The binder covers a patch of strands and loops on a PhnB-like domain-containing protein from Acidobacteriota. The strands offer an arginine beside a cluster of greasy side chains, while the loops add a proline, a tryptophan and an asparagine. An 89-residue helical minibinder meets this surface with helices 1 and 4.

Target sequence: MKNVTIYLNFDGNCRQAMQFYQQCLGAEIQMSSYPDAKGQPSNDPGAKVMHGQLLRNGQPVLMASDMPPGSSLRAGNNFSVSVDCDSIEEIERLFTAVGKNGQVRIPLGNMPWGARLGMLTDQFGIQWLFSCKLPQ

Starting binder: SEEAAIAESVADADALAILMNMFLGELYKMGAKAKLVEEALDEARELIEKNRKDPKKAKRKLVKLLKKYKKKFGKKYEKAFKKLIKIVQ

Folding the sequences together gives this model.
Amino acid sequence: MKNVTIYLNFDGNCRQAMQFYQQCLGAEIQMSSYPDAKGQPSNDPGAKVMHGQLLRNGQPVLMASDMPPGSSLRAGNNFSVSVDCDSIEEIERLFTAVGKNGQVRIPLGNMPWGARLGMLTDQFGIQWLFSCKLPQ
Amino acid sequence: SEEAAIAESVADADALAILMNMFLGELYKMGAKAKLVEEALDEARELIEKNRKDPKKAKRKLVKLLKKYKKKFGKKYEKAFKKLIKIVQ
Repeated sequence: MKNVTIYLNFDGNCRQAMQFYQQCLGAEIQMSSYPDAKGQPSNDPGAKVMHGQLLRNGQPVLMASDMPPGSSLRAGNNFSVSVDCDSIEEIERLFTAVGKNGQVRIPLGNMPWGARLGMLTDQFGIQWLFSCKLPQ
Repeated sequence: SEEAAIAESVADADALAILMNMFLGELYKMGAKAKLVEEALDEARELIEKNRKDPKKAKRKLVKLLKKYKKKFGKKYEKAFKKLIKIVQ
């Protein structure tokens, strides 16, 4: 086993979501589209995403795709994408950026166990948890 | 405290439940009695679920519950309870 990485599923808006996450998180993005009706690679910028990933320092940190045709998406409430931030500046910036046009669930706050933490659902329906270790 | 950078926020039942799990789990790691932790968790989950459609009411009831358990857990954990109460209010 090399790693465990979150894999997100979208219903036609994976490209928009992944481009948004790339802008917020400052990661490298790679995406491939579903092939066209002739089985050839599609260059249509509106094509659904067959597989995409965000990378930091060459390592995948988030993967995603659009659901295949005929499949329905059902959002679950049983997971969140967890972000371990390196500084107070970073958690403030990322929470604001990822939360744009979304819903704050728990506002950023200094928790009694020594972490600054917040929770939100983003504009694409993905649940996020941000935390940062507080200075001693 | 950072609500100004995001649209007006409303805490939801699942988020409150997760926060309570994290808090009481940390108290357990610090040596709190397992039975007392379980009791607090069960009561918190029940009141949060009963008030799922009214997060403001859930928060008010949760603050009252936290004040009750602050006394029951004792002085060692008092500061941690006070901090969480401020976050939930």

Every structure here is predicted, and every change in binding comes from a computational model's assessment of those interfaces, not from measurement. Each trial alters the parent, meaning the best design so far, and is compared with it.

Trial 1 makes the replacement Leu84Met in helix 4, and predicted binding is stronger. The leucine only grazes the target's Pro112, whereas methionine settles against it, although the binder's Phe23 loses touch with the target's Trp113. An unbranched, flexible side chain probably reaches the proline ring more easily. Met84 is carried forward.

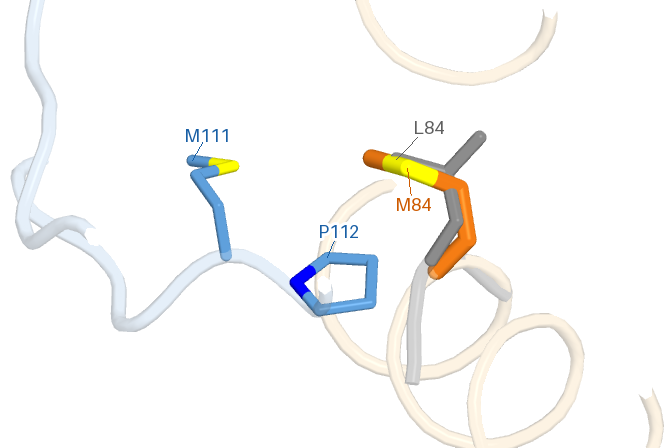
Leu84Met beside the target's Met111 and Pro112, with the old side chain gray, the new one orange and target residues blue. Throughout, dashed lines are the polar contacts of just the one model drawn; the text follows the consensus of the predictions, so the two can differ.

Ser9Phe, in trial 2, gives a poorer predicted binder. This helix 1 serine just brushes the target's Val104 and Pro107, while phenylalanine lies against both and against Arg105. The contacts do not explain the setback, but they show that touching more of the target need not help. Ser9 stays.

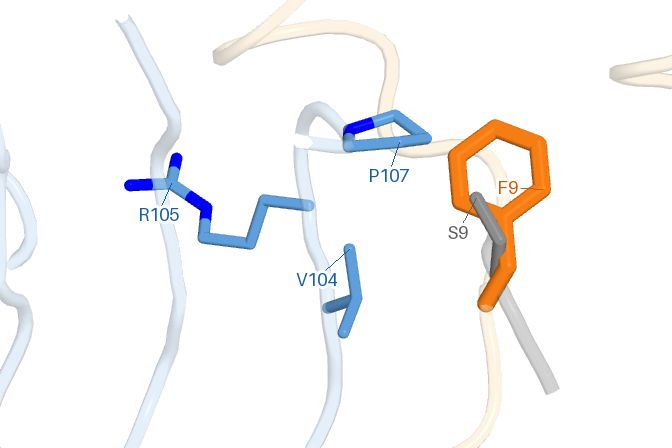
Ser9Phe with the target's Val104, Arg105 and Pro107.

With Asp14Gln in helix 1, trial 3, predicted affinity increases. Aspartate hydrogen-bonds to the target's loop residue Asn77; the longer, neutral glutamine bonds to that residue's backbone and also rests against it. The binder's Phe23 regains the target's Trp113 as well, so the benefit may not be purely local. Gln14 joins the parent.

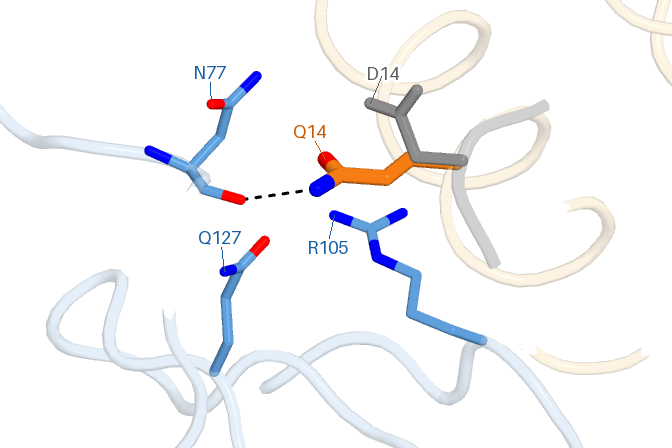
Asp14Gln with the target's Asn77, Arg105 and Gln127.

Trial 4 combines Ile6Glu + Ala80Phe and scores above the parent in predicted binding. Position 6, in helix 1, has no lasting hold on the target with either residue. In helix 4, Ala80 touches only the target's Pro112, while phenylalanine reaches Trp113 too, and the binder's Ile87 picks up the target's Gly109. An aromatic ring plausibly suits this loop, though neither replacement is tested alone. Both are kept.

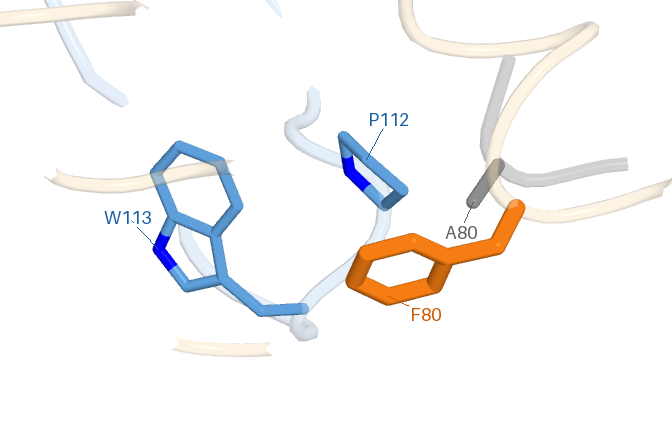
Ala80Phe with the target's Pro112 and Trp113.

Trial 5 restores the original aspartate through Gln14Asp, and predicted binding is much weaker. The hydrogen bond to the backbone of the target's Asn77 disappears, leaving only glancing contact with Asn77 and Arg105. The binder's Glu8 also loses its salt bridge to that arginine. In this parent, the shorter side chain seems to support the polar contacts less well, and Gln14 remains.

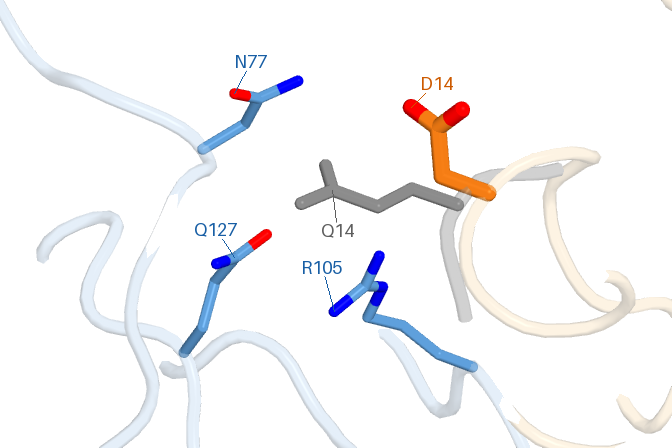
Gln14Asp with the target's Asn77, Arg105 and Gln127.

Leu19Lys follows in trial 6, and predicted affinity decreases sharply. Leu19, in helix 1, nestles against the target's Ile106 and Met111. With lysine, the model cannot place the binder reliably, so there are no new contacts to interpret. Burying a charge among hydrocarbon and sulfur is likely to be costly. The parent keeps its leucine.

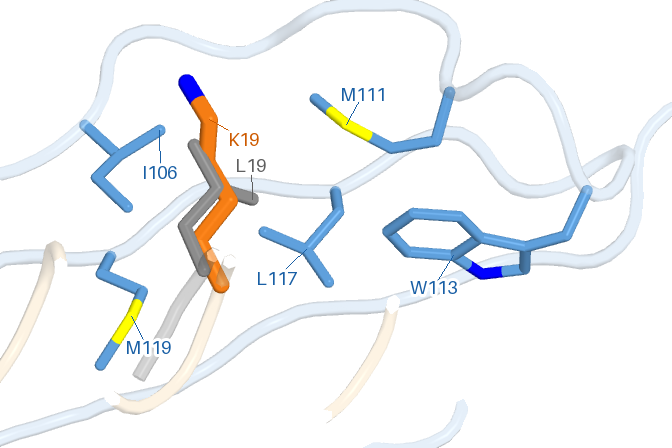
Leu19Lys with the target's Ile106, Met111, Trp113, Leu117 and Met119.

Trial 7, Ala15Arg + Leu19Glu + Glu26Asp + Lys83Glu, yields a far poorer predicted binder. In the parent's helix 1, Ala15 meets the target's Arg105 and Ile106, Leu19 its Ile106 and Met111, and Glu26 its Trp113; Lys83 in helix 4 meets its Pro112. The variant has no trustworthy docked arrangement. Arginine facing arginine and another charge at position 19 are both plausible causes, but cannot be separated from the other changes. None is retained.

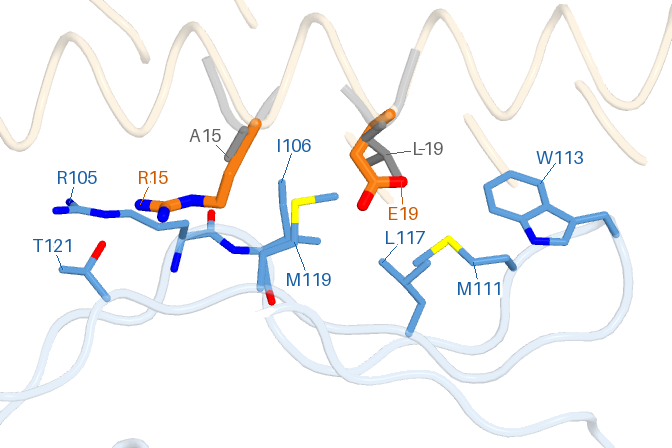
Ala15Arg and Leu19Glu laid onto the parent's pose, with the target's Arg105, Ile106, Met111, Trp113, Leu117, Met119 and Thr121.

In trial 8, Ala11Val weakens predicted binding. This helix 1 alanine lies against the target's Arg105. Valine preserves that contact and adds a hydrogen bond through its backbone, and the binder's Gln14 also bonds to the arginine, but the salt bridge from the binder's Glu8 is lost. Extra bulk may disturb how the helix sits around Arg105. Ala11 stays.

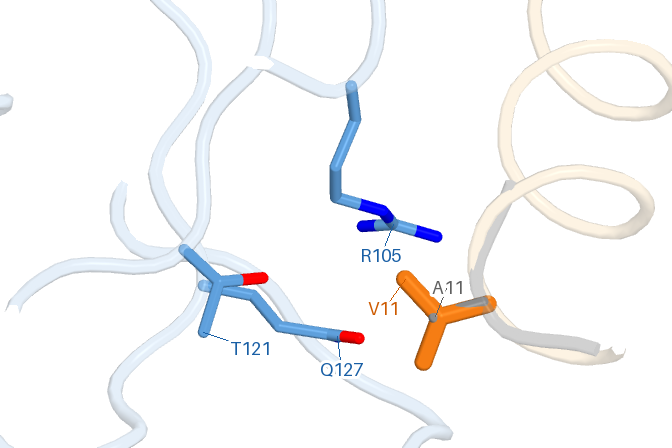
Ala11Val with the target's Arg105, Thr121 and Gln127.

Phe23Arg, the helix 1 replacement of trial 9, scores far below the parent in predicted binding. Phenylalanine covers the target's Pro112 and Trp113, whereas the arginine variant cannot be docked with any certainty. Arginine can stack on tryptophan in general, but here it presumably cannot substitute for a neutral ring. Phe23 is preserved.

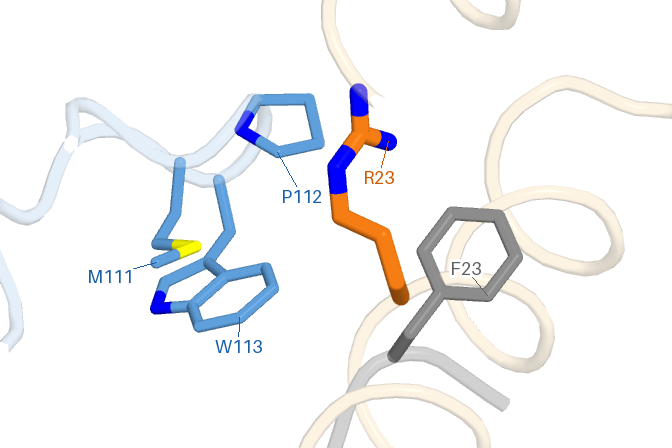
Phe23Arg with the target's Met111, Pro112 and Trp113.

For Ala5Glu + Gln14Asp in trial 10, predicted affinity falls steeply. Position 5, in helix 1, makes no consistent target contact before or after. Asp14 does hydrogen-bond to the target's Asn77, in place of glutamine's bond to the backbone there. The result echoes trial 5 and suggests that simply having a bond to Asn77 is not enough. The parent is unchanged.

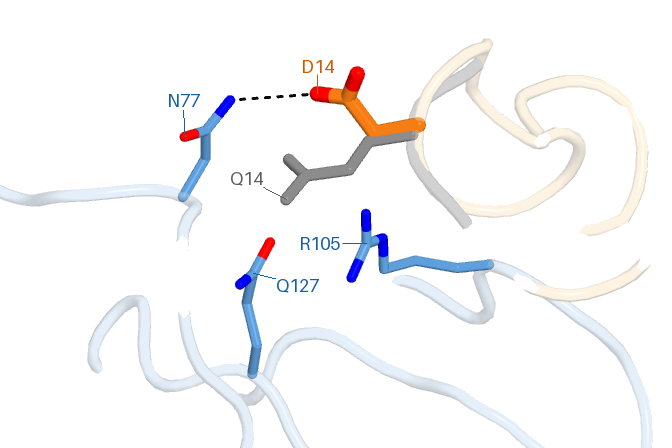
Gln14Asp with the target's Asn77, Arg105 and Gln127.

Trial 11 brings together Gln14Asp + Ala15Phe + Leu16Phe + Met84Ile, and predicted binding is far weaker. Asp14 again bonds to the target's Asn77. Phe15 keeps alanine's contacts with the target's Arg105 and Ile106 and extends to Met119 and Gln127. Next door in helix 1, Phe16 leans on the target's Ile106, which leucine only skims, while Ile84 still meets its Pro112. The rings may crowd the interface, but Gln14Asp alone already causes a large drop in this parent. All four are discarded.

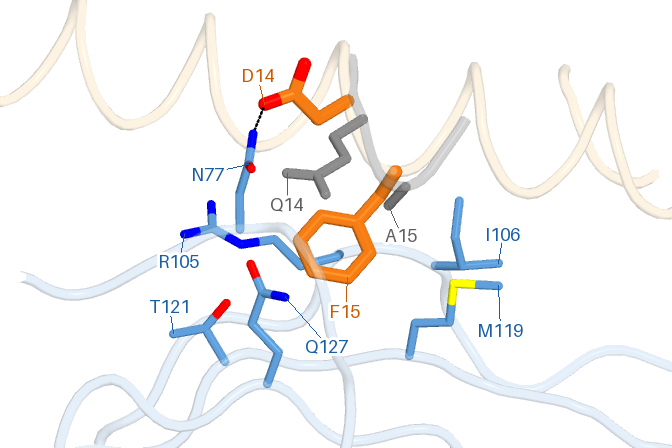
Ala15Phe and Gln14Asp with the target's Asn77, Arg105, Ile106, Met119, Thr121 and Gln127.

Trial 12, Gln14Asp + Pro55Ile + Ala58Val + Phe80Met, produces a better predicted binder. Asp14 bonds to the target's Asn77, and positions 55 and 58, in helix 3, stay off the interface. Met80 holds the target's Pro112 but gives up phenylalanine's contact with Trp113. Elsewhere, the binder's Leu16 gains the target's Ile106 and the binder's Ile87 leaves the target's Gly109.

These contacts do not explain why aspartate is now tolerated. The helix 3 changes or Met80 might adjust how the helices sit, but no replacement can be credited individually. All four pass into the new parent.

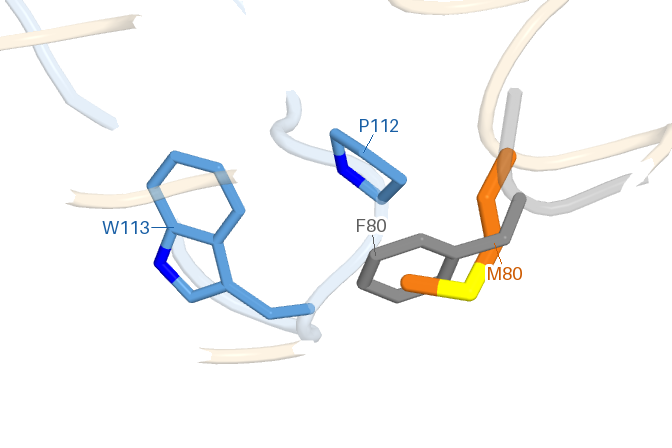
Phe80Met with the target's Pro112 and Trp113.

Predicted affinity decreases greatly with Ala11Leu in trial 13. Like valine, leucine keeps alanine's contact with the target's Arg105 and adds a backbone hydrogen bond. This time the binder's Glu8 retains its salt bridge and also engages the target's Gln103. A broken bridge therefore cannot explain both results, and limited room at position 11 is the more consistent inference. Alanine remains.

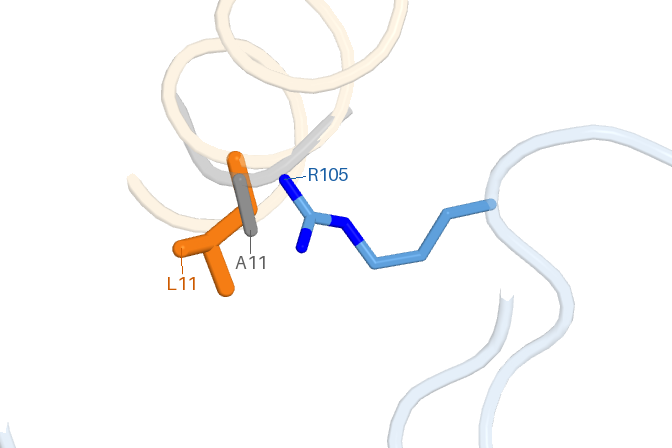
Ala11Leu beside the target's Arg105.

Trial 14 tests Ile18Thr in helix 1, and predicted binding is essentially unchanged. Threonine touches the target's Met119 just as isoleucine does, while the binder's Leu19 gains that methionine and the binder's Met22 loses it. The position appears to tolerate a smaller, more polar residue of similar branched shape. With no clear gain, Ile18 stays.

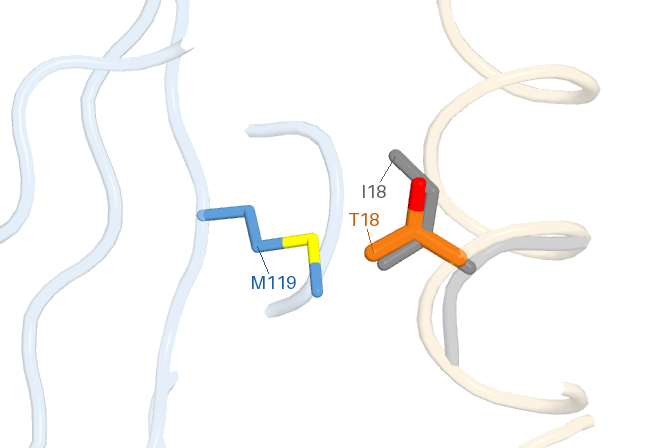
Ile18Thr beside the target's Met119.

Ala11Thr + Met84Ile, trial 15, is a much poorer predicted binder. Both positions keep their target partners, Arg105 and Pro112 respectively. However, the binder's Glu8 loses its salt bridge to Arg105, and the binder's Leu19 parts from the target's Ile106. This fits a shortage of space at position 11, although the branched isoleucine at 84 may contribute. Neither is adopted.

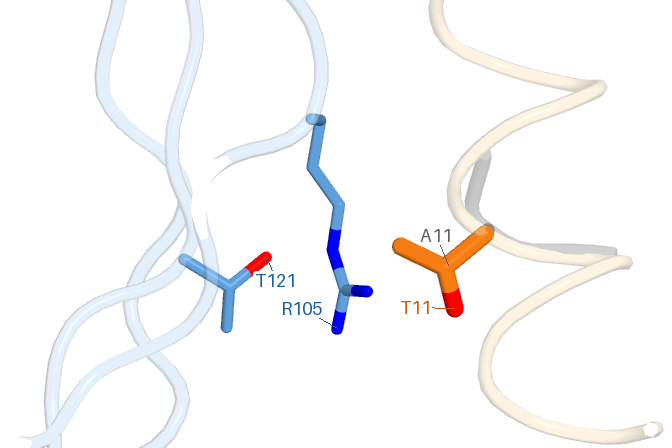
Ala11Thr with the target's Arg105 and Thr121.

With Lys83Arg in trial 16, predicted affinity holds about level. Lysine in helix 4 runs along the target's Asn110 and Pro112, while arginine keeps only the proline. Either long, positive side chain seems adequate here, and the Asn110 contact looks dispensable. The parent retains lysine.

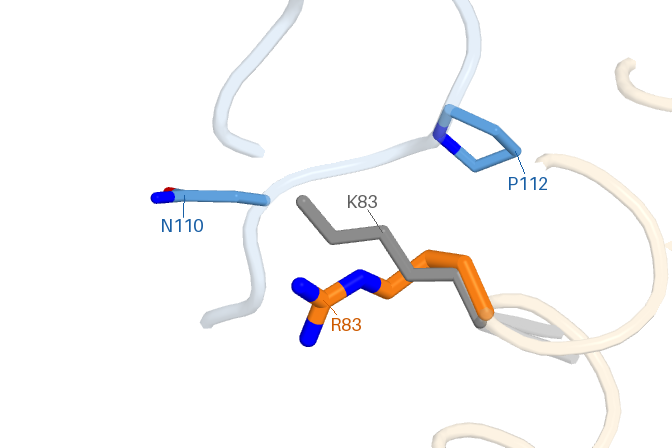
Lys83Arg with the target's Asn110 and Pro112.

Trial 17 pairs Glu8Asp + Glu26Leu, both in helix 1, and predicted binding weakens. Asp8 maintains the salt bridge to the target's Arg105, and Leu26 touches the target's Trp113 as glutamate does, but the binder's Phe23 loses that tryptophan. Either the shorter acid or the branched leucine could be shifting the helix. Both glutamates stay.

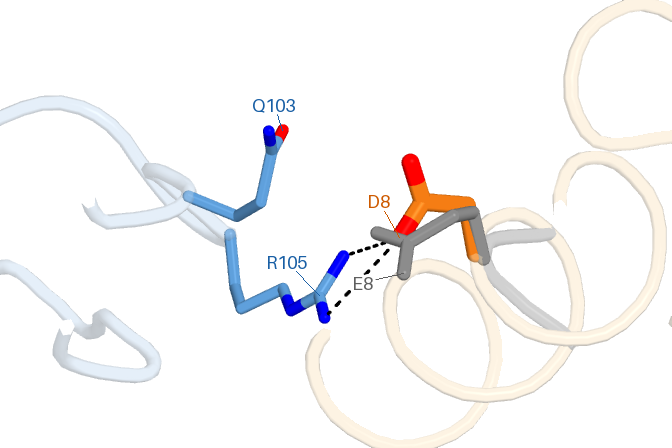
Glu8Asp with the target's Gln103 and Arg105.

In trial 18, Met22His + Lys83Tyr scores far below the parent in predicted binding. Met22, in helix 1, spans the target's Trp113, Leu117 and Met119. Histidine touches and hydrogen-bonds to the tryptophan but abandons the other two. Tyr83 keeps the target's Pro112 and loses Asn110, as arginine does without penalty. Lost hydrophobic cover at position 22 is thus the likelier cause, though tyrosine is not tested alone. Neither replacement is kept.

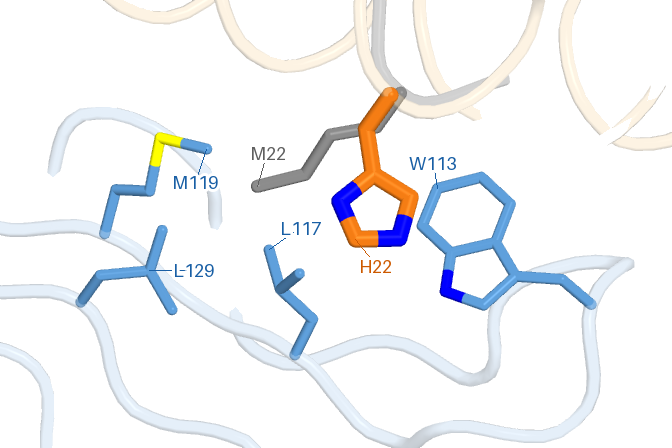
Met22His with the target's Trp113, Leu117, Met119 and Leu129.

The best design overall is the one from trial 12, a far better predicted binder than the start, with a confidently modelled interface. It carries Ile6Glu + Pro55Ile + Ala58Val + Ala80Met + Leu84Met, and position 14 is back to aspartate.

Final binder: SEEAAEAESVADADALAILMNMFLGELYKMGAKAKLVEEALDEARELIEKNRKDIKKVKRKLVKLLKKYKKKFGKKYEKMFKKMIKIVQ

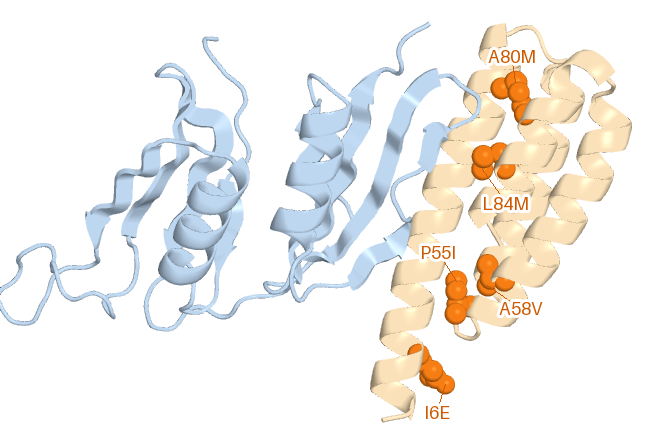
The whole final complex, with the target pale blue, the binder pale orange and side chains that differ from the start as orange spheres.

For this target, the predictions favor a hydrophobic middle on binder helix 1: Leu19 against the target's Ile106 and Met111, Met22 across its Trp113, Leu117 and Met119, and Phe23 over its Pro112 and Trp113. The binder's Leu16 and Ile18 flank these contacts, and position 18 also accepts threonine. Helix 4 complements them with flexible methionines at 80 and 84 and lysine or arginine at 83 around the target's Pro112, plus Ile87 on its Met111. Of these, only Met84 shows a predicted gain on its own.

Around the target's Arg105, the favored design places acids at binder positions 8 and 12 and small alanines at 11 and 15, with the evidence for staying small clearest at 11. Position 14 offers a hydrogen bond to the target's Asn77, and the choice between glutamine and aspartate depends on the rest of the binder. The predictions argue against charges at 19 or 23, bulk at 11, phenylalanine at 9 and, less certainly, trading the hydrophobic reach of Met22 for a hydrogen bond.